Designing a minibinder for a LysR-family transcription regulator

How does a small helical protein grip a surface where greasy and polar groups lie side by side? This site, on a LysR-family transcription regulator from Bacillota, mixes phenylalanine, proline and valine with hydroxyls, side-chain amides and exposed loop backbone. Covering nonpolar groups is generally favorable, but a polar group that gives up its water needs another partner.

Target sequence: MNIKDLYYFQRLISTQSYTQTAADFHVSQPTISQAIKRLERHFQVTLFFRQAKTKALVLTPSGQQLLLAANDIINNWQHVNESISHLRQHTLRFGIEPSVSEHYLPALTKPIIEQDLLSSVHTVEMGANQLVKQVLAGQLDLAISGNLDQTLDERLAVTPLRPFKFRILANVAHPLAKAEHPTFAEALKSPFVLLNATYLNKLVFRQLAEQLSIEPQVLFESDSSTLIKGLVKENLALGFISDITTPNDGEDDGLVEIPFDDVQVPSVHINLIRRAHQFPIGLVKQVIDIIEKTFAADNAEQKS

Starting binder sequence: SFYEKYRDSYRLMARIFNHFGIENEIALRNDAIALKELYGDDIEAAKRYWREALKKLLTEEELDKIFN

Folding the sequences together gives this model.
Amino acid sequence: MNIKDLYYFQRLISTQSYTQTAADFHVSQPTISQAIKRLERHFQVTLFFRQAKTKALVLTPSGQQLLLAANDIINNWQHVNESISHLRQHTLRFGIEPSVSEHYLPALTKPIIEQDLLSSVHTVEMGANQLVKQVLAGQLDLAISGNLDQTLDERLAVTPLRPFKFRILANVAHPLAKAEHPTFAEALKSPFVLLNATYLNKLVFRQLAEQLSIEPQVLFESDSSTLIKGLVKENLALGFISDITTPNDGEDDGLVEIPFDDVQVPSVHINLIRRAHQFPIGLVKQVIDIIEKTFAADNAEQKS
Amino acid sequence: SFYEKYRDSYRLMARIFNHFGIENEIALRNDAIALKELYGDDIEAAKRYWREALKKLLTEEELDKIFN
């Protein structure tokens, strides 16, 4: 039994044709038939129900189990191949969350240019959940995103770069903007507008409301921070935002950020993420070093 | 105690294997185990799935013989 037998099996299920599968791999049809027989002998199973008069193939229960496993084995094999190819890699696929990109990408880009790496680094922006999925799927080599510390997948190697906090966004005229000791409980007396479920904001917001046993009034959910800010500017609702993306420009726009301390907020960080069990060398190592130095320098300035 | 764990899945797989003329007891037992892992104790869900899937190969009369 060899890894190619799993590729042949997987494709045969999709094509329903021994001839087409053989053509797809540039081999003979007996090569495909012998691969299926090798798998059946190895596992001591029958993989397909079939009749002589039809070309249709129906997976047995063992065939279904093997398909599920084969998909995982093939994906892991591809990840191993990509990991080894990083020794000779000329292009790095780098993902970054838009909120982090807005503040940090300029500072990251300078050393990338200075080290002549600009043509070697391919950068894409997407939300944190998609970044994690694409790193695990092998579509990204590195990513920077905000994550809950307790929920990160064990298949990831995670380097915390910077902690961050959530704050309430309010119109300067809102009573909370003038409160001496604002609280999350008081804020929940007002309606909120939230970022949608692809963002940590909504998850954390609901967890905090649950701690207080208060049912929040949520007017609207959006993926547009512009719409959220617009509704907050009209004093129609409060917003719930992180401190990553909002410089203190709300006062220029009639908005302020409101801290709170009456609930237990889960720990969150801006993280560098990659697949676990890979040793970073070459281009990957160079970019990791740039990222870590950039955030280390930023953290030092924040403390002074 | 294979029978205690796999009685319902074995019985279903034996009916299907018999229809297709598959005379391999080792494969039958392994497929009964695989069926149980896929569907747990919900043999009726397994029957519904394979009845639908086998429509590609079998007539309604043949399906009734296997699953009813």
């Amino acid at each position: 039994m060899n890894i190619k037998d799993l590729y042949y099996f997987q494709r045969l299920i999709s094509t329903q044709s021994y001839t087409q599968t053989a053509a797809d791999f540039h081999v003979s049809q007996p090569t495909i038939s012998q691969a299926i027989k090798r798998l059946e002998r190895h596992f001591q199973v029958t993989l397909f129900f079939r009749q002589a008069k039809t070309k249709a193939l129906v997976l047995t229960p063992s065939g279904q189990q093997l398909l599920l496993a084969a998909n995982d084995i093939i994906n892991n094999w591809q990840h191993v191949n990509e990991s080894i190819s990083h020794l000779r890699q000329h292009t790095l696929r780098f993902g970054i969350e838009p909120s982090v990109s807005e503040h940090y990408l300029p500072a990251l880009t300078k050393p990338i240019i200075e080290q002549d790496l600009l043509s070697s680094v391919h950068t894409v922006e997407m939300g944190a959940n998609q970044l994690v999925k694409q790193v695990l799927a092998g579509q990204l080599d590195l990513a920077i995103s905000g994550n809950l510390d307790q929920t990160l997948d064990e298949r990831l190697a995670v380097t915390p770069l910077r902690p961050f906090k959530f704050r309430i966004l309010a119109n300067v005229a809102h009573p909370l903007a003038k409160a001496e000791h604002p609280t999350f409980a008081e804020a929940l007396k007002s309606p909120f507008v939230l970022l949608n479920a692809t963002y940590l904001n909504k998850l954390v917001f609901r967890q905090l409301a649950e701690q207080l046993s208060i049912e929040p009034q949520v007017l609207f959910e959006s993926d547009s921070s512009t719409l959220i800010k617009g509704l907050v500017k009209e004093n129609l609702a409060l917003g719930f935002i992180s401190d990553i993306t909002t410089p203190n420009d709300g006062e220029d726009d009639g908005l302020v950020e409101i801290p709170f301390d009456d609930v237990q907020v889960p720990s969150v960080h801006i993280n560098l993420i990659r697949r676990a069990h890979q040793f970073p060398i070459g281009l990957v190592k160079q970019v990791i070093d740039i990222i870590e130095k950039t955030f280390a320098a930023d953290n030092a300035e924040q403390k002074s | 105690s294979f029978y205690e764990k796999y009685r319902d899945s074995y019985r279903l797989m034996a009916r299907i294997f018999n229809h297709f003329g598959i005379e391999n007891e080792i494969a039958l037992r392994n497929d009964a185990i695989a069926l149980k892992e896929l569907y747990g104790d919900d043999i009726e869900a397994a029957k519904r799935y394979w009845r639908e899937a086998l429509k590609k190969l079998l007539t309604e009369e043949e399906l009734d013989k296997i699953f009813n």

All structures and outcomes here are computed rather than measured, with each substitution judged by how a model scores the interface.

The binder has 68 residues and meets the target with three helices. The first lies against the target's Phe49 and Pro61. The second faces Gln44, Val45, Pro61, Ser62 and Gln65, while the third covers Gln64 and the target loop running from Phe49 to Leu59.

Round 1. What happens with leucine in place of Ile16, a residue of the binder's first helix that rests against the target's Phe49? Prediction: The variant is superior by the score, and Leu16 is carried forward. Leucine touches the same ring. Elsewhere, binder Asp31 gains a hydrogen bond to target Thr60, and binder Asn30 loses contact with target Val45. Moving the side chain's branch outward may suit the helix and let the binder settle a little differently.

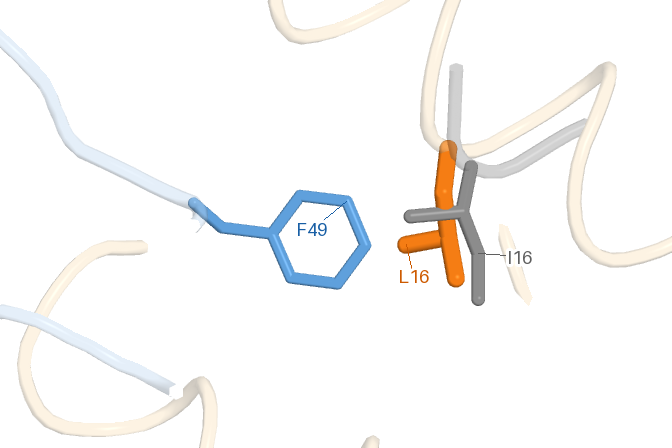
Leucine (orange) in place of Ile16 (gray), with the target's Phe49 in blue. In every panel, a dashed line is a polar contact in that particular model; the text counts only contacts that most of the models share.

Round 2. In the third helix, binder Leu57 nestles among the target's Phe49, Arg50, Ala56 and Val58. How does glutamate in place of Leu57 fare? Prediction: By the score it is inferior, so leucine stays. Glutamate touches target Thr54 and Ala56 and hydrogen-bonds to the Lys55 backbone, but abandons leucine's other partners. Binder Ile22 and Leu54 also lose Phe49, and binder Lys56 loses Ala56. The new bond seems a poor exchange for a nonpolar cluster.

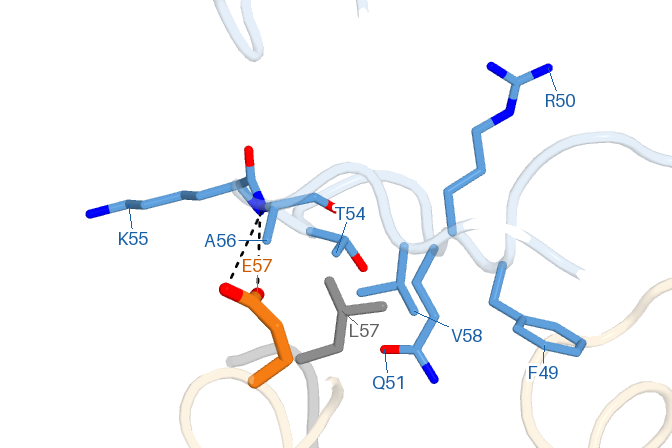
Glutamate in place of Leu57, with target residues including Phe49, Thr54, Lys55, Ala56 and Val58.

Round 3. Binder Asp31, in the second helix, hydrogen-bonds to target Thr60 and to both the side chain and backbone of Ser62. What follows from asparagine in place of Asp31? Prediction: This design is superior by the score and becomes the best design so far. Asparagine keeps those bonds, fits against Ser62 and adds a bond to the target's Thr46 backbone, although binder Leu38 loses touch with target Gln64. The likely advantage is that an amide can donate hydrogen bonds as well as accept them, whereas a carboxylate only accepts.

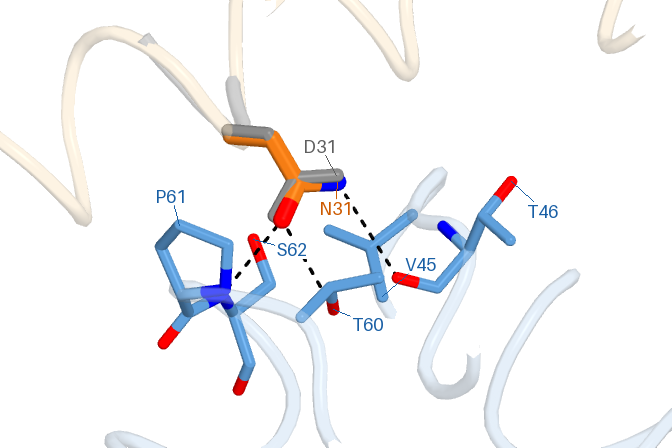
Asparagine in place of Asp31, with the target's Thr46, Thr60 and Ser62.

Round 4. Binder Leu54 lies against the target's Phe49 and Val58. What should we expect from tyrosine in place of Leu54? Prediction: The result is far inferior by the score, and Leu54 remains. Tyrosine keeps both partners and bonds to the target's Leu59 backbone, while binder Leu38 regains target Gln64. However, binder Phe20 parts from target Arg50 and Gln51, and binder Tyr49 loses its hydrogen bond to Gln64. The larger ring may gain its local bond by displacing other parts of the interface.

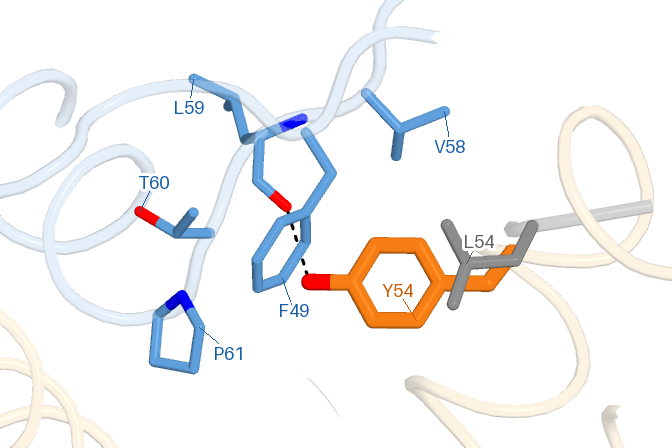
Tyrosine in place of Leu54, with the target's Phe49, Val58 and Leu59.

Round 5. The binder's Tyr49 both leans on and hydrogen-bonds to the target's Gln64. What does leucine in place of Tyr49 do? Prediction: Leucine is inferior by the score and is set aside. It finds no lasting contact with the target, though binder Leu38 touches Gln64 again. It probably lacks the reach and broad face of the aromatic ring.

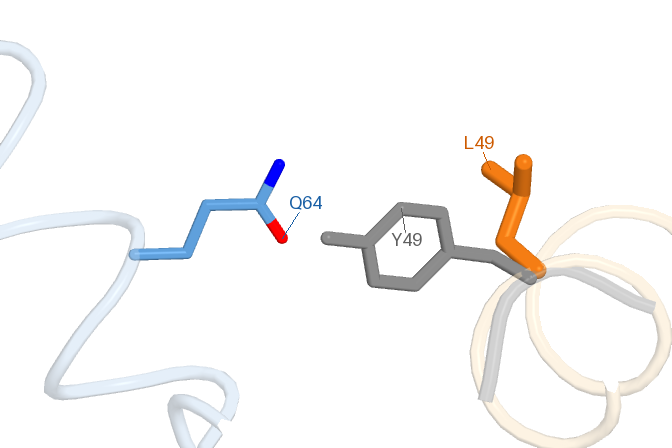
Leucine in place of Tyr49, with the target's Gln64.

Round 6. Next door, binder Trp50 touches target Phe49, Thr60, Pro61 and Gln64 and hydrogen-bonds to the Leu59 backbone. How does tyrosine in place of Trp50 compare? Prediction: The two are about level by the score, and tryptophan is retained. Tyrosine preserves the backbone bond, touches target Phe49, Val58, Thr60 and Pro61, and bonds to Gln64. Binder Tyr49 loses its own bond to Gln64, while binder Leu38 gains contact there. Either aromatic donor appears able to fill this position.

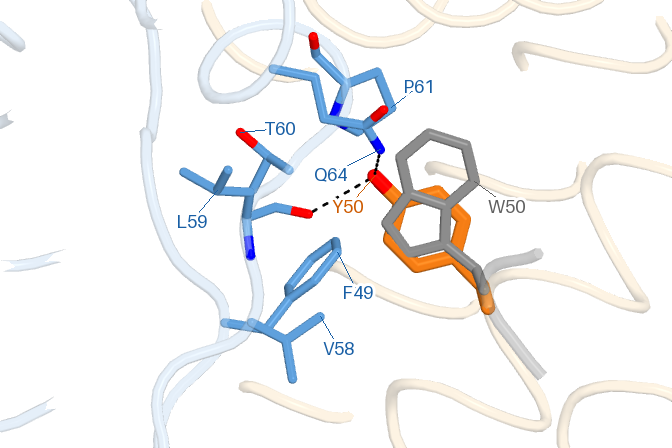
Tyrosine in place of Trp50, with the target's Phe49, Leu59, Pro61 and Gln64.

Round 7. Binder Ile26 touches only the target's Gln44. What comes of threonine in place of Ile26? Prediction: The score is essentially unchanged, so Ile26 stays. Threonine meets the same glutamine, which suggests that this contact does not need a large hydrophobic side chain.

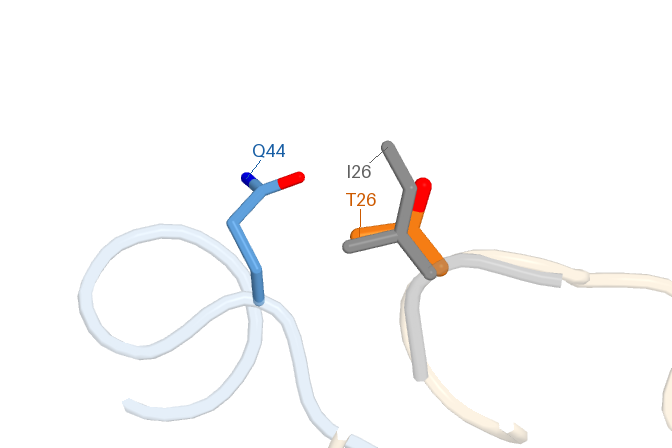
Threonine in place of Ile26, with the target's Gln44.

Round 8. Binder Asn31 links the target's Thr46, Thr60 and Ser62 through hydrogen bonds. What about glutamine in place of Asn31, the same amide on a chain one carbon longer? Prediction: It is far inferior by the score, and asparagine is kept. No reliable bound arrangement emerges, so new contacts cannot be described. The extra length may put the amide out of register with its closely spaced partners.

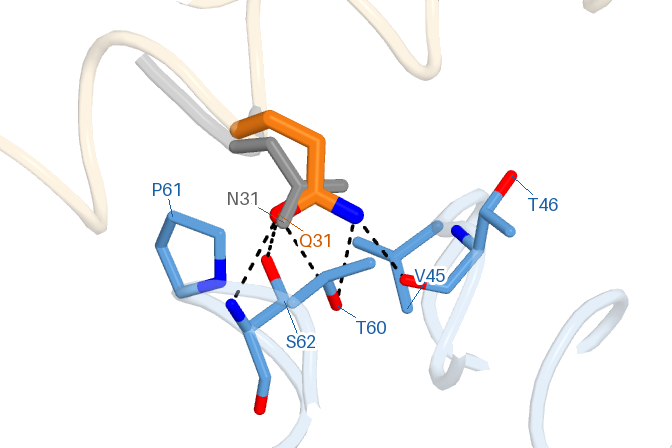
Glutamine in place of Asn31, with the target's Thr46, Thr60 and Ser62.

Round 9. Back at the binder residue beside target Gln44, what is the effect of leucine in place of Ile26? Prediction: By the score, it is comparable to the best design so far and is not adopted. Leucine also touches Gln44, and binder Glu37 gains a hydrogen bond to target Gln65 without evident benefit. With isoleucine, threonine and leucine performing alike, exact shape seems to matter little here.

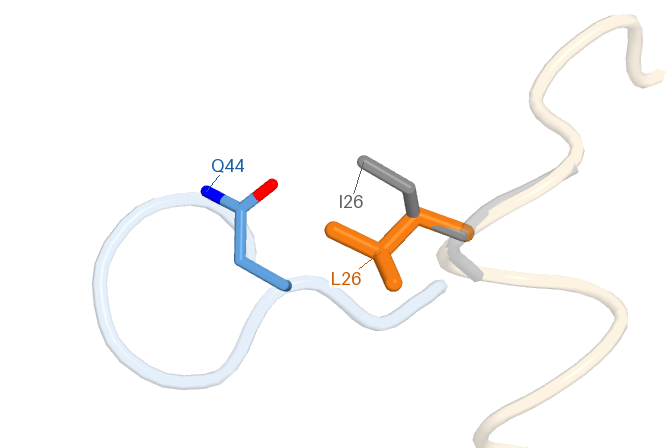
Leucine in place of Ile26, with the target's Gln44.

Round 10. Binder Leu58, in the loop after the third helix, only grazes the target's Gln51. How does the design respond to phenylalanine in place of Leu58? Prediction: The variant is far inferior by the score and is dropped. Phenylalanine hardly reaches Gln51 either, but its neighbors change partners. Binder Leu54 and Leu57 lose target Phe49, binder Lys56 loses target Val58, and Leu57 picks up target Thr54. The bulky ring plausibly shifts the end of the helix, doing its harm indirectly.

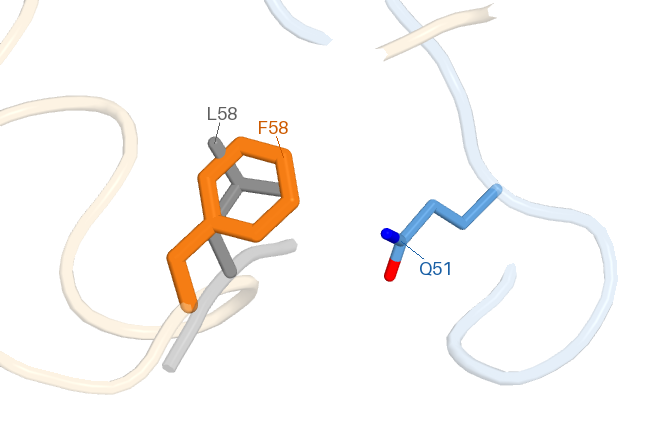
Phenylalanine in place of Leu58, with the target's Gln51.

Round 11. Binder Ala34, in the second helix, sits against the target's Pro61 and Ser62. What changes with serine in place of Ala34? Prediction: Serine is superior by the score and joins Leu16 and Asn31 in the best design so far. It keeps both contacts and adds hydrogen bonds to target Ser62 and Gln65. A hydroxyl is apparently small enough to fit while offering these polar neighbors a partner.

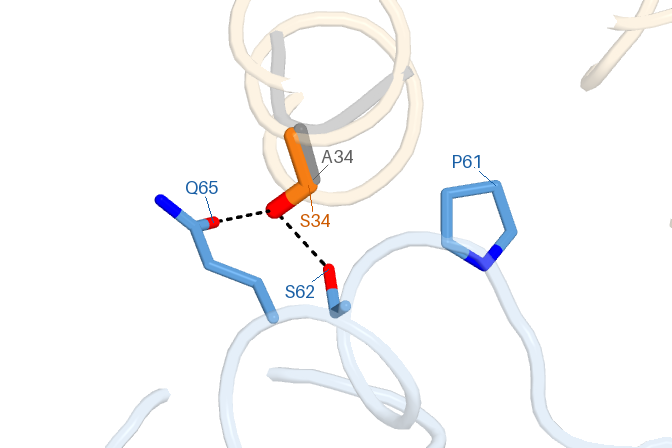
Serine in place of Ala34, with the target's Pro61, Ser62 and Gln65.

Round 12. Binder Tyr49 now rests on the target's Gln64 without a hydrogen bond. Where does aspartate in place of Tyr49 lead? Prediction: By the score this design is far inferior, so tyrosine stays. The complex cannot be modelled with confidence, leaving no contacts to explain the size of the drop. Aspartate presumably forfeits the ring's contact, as leucine does, and its charge and weak helix preference may add to the cost.

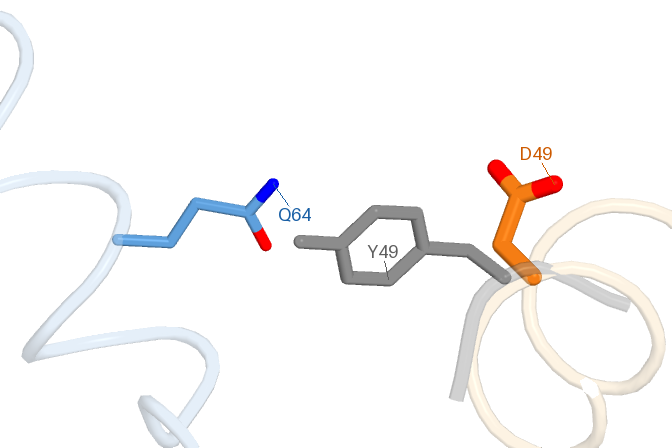
Aspartate in place of Tyr49, with the target's Gln64.

Round 13. The methyl group of binder Ala27 meets the target's Val45. How does arginine in place of Ala27 turn out? Prediction: It is inferior by the score, and alanine is retained. Arginine still touches Val45, reaches target Gln44 and forms a salt bridge with target Glu40. These added contacts do not explain the decline, though accommodating a long, charged chain may cost more than the bridge returns.

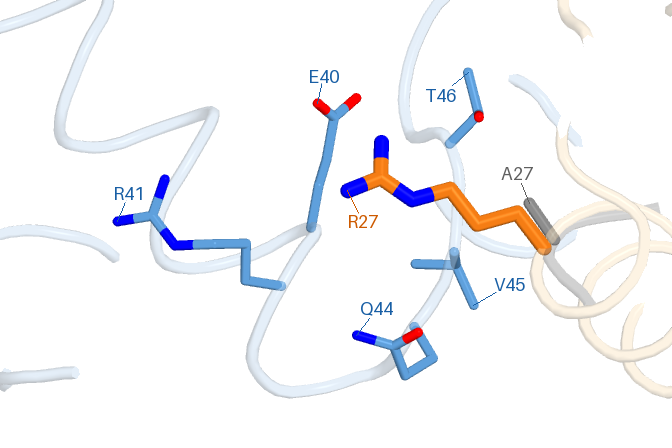
Arginine in place of Ala27, with the target's Glu40, Gln44 and Val45.

Round 14. Binder Asn31 still bonds to the target's Thr46, Thr60 and Ser62. What results from glutamate in place of Asn31? Prediction: The substitution is inferior by the score and is not kept. Glutamate is modelled with the same contacts, and binder Glu37 and Leu38 even gain contacts with target Gln65, so the contacts alone give no explanation. Since both longer side chains fall behind asparagine, a strained fit is plausible, though length cannot explain why glutamine suffers more.

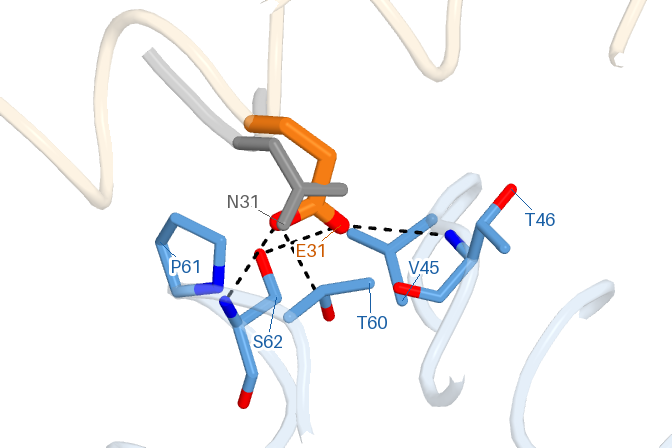
Glutamate in place of Asn31, with the target's Thr46, Thr60 and Ser62.

The best design overall carries leucine in place of Ile16, asparagine in place of Asp31 and serine in place of Ala34. It is far superior to the start by the score, and its interface is predicted with confidence.

Final binder sequence: SFYEKYRDSYRLMARLFNHFGIENEIALRNNAISLKELYGDDIEAAKRYWREALKKLLTEEELDKIFN

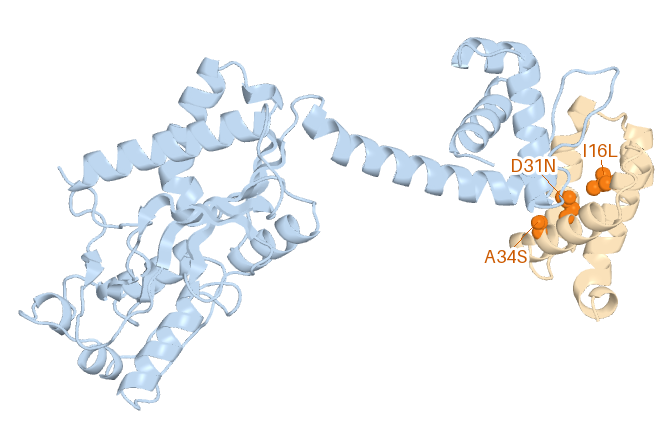
The final complex, with the target in pale blue, the binder in pale orange and the side chains of Leu16, Asn31 and Ser34 as orange spheres.

What, then, does this target want from a binder? The predictions favor a nonpolar cover over its Phe49, built from binder Leu16, Phe17, Phe20, Ile22, Leu54 and Leu57, with the last two also covering target Val58. At binder position 50 they favor an aromatic donor, tryptophan or tyrosine, that spans target Phe49 and Pro61 and bonds to the Leu59 backbone. Beside it, binder Tyr49 is preferred against target Gln64.

Around the target's Thr60, Ser62 and Gln65, the predictions favor short, neutral hydrogen-bonding side chains: asparagine at binder position 31 and serine at 34. Position 26 tolerates each residue tried. The changes predicted to be worth avoiding in the binder are longer chains at 31, aromatic bulk at 54 or 58, arginine at 27, glutamate at 57 and removal of the ring at 49. In these models, an added hydrogen bond pays best when the surrounding packing survives.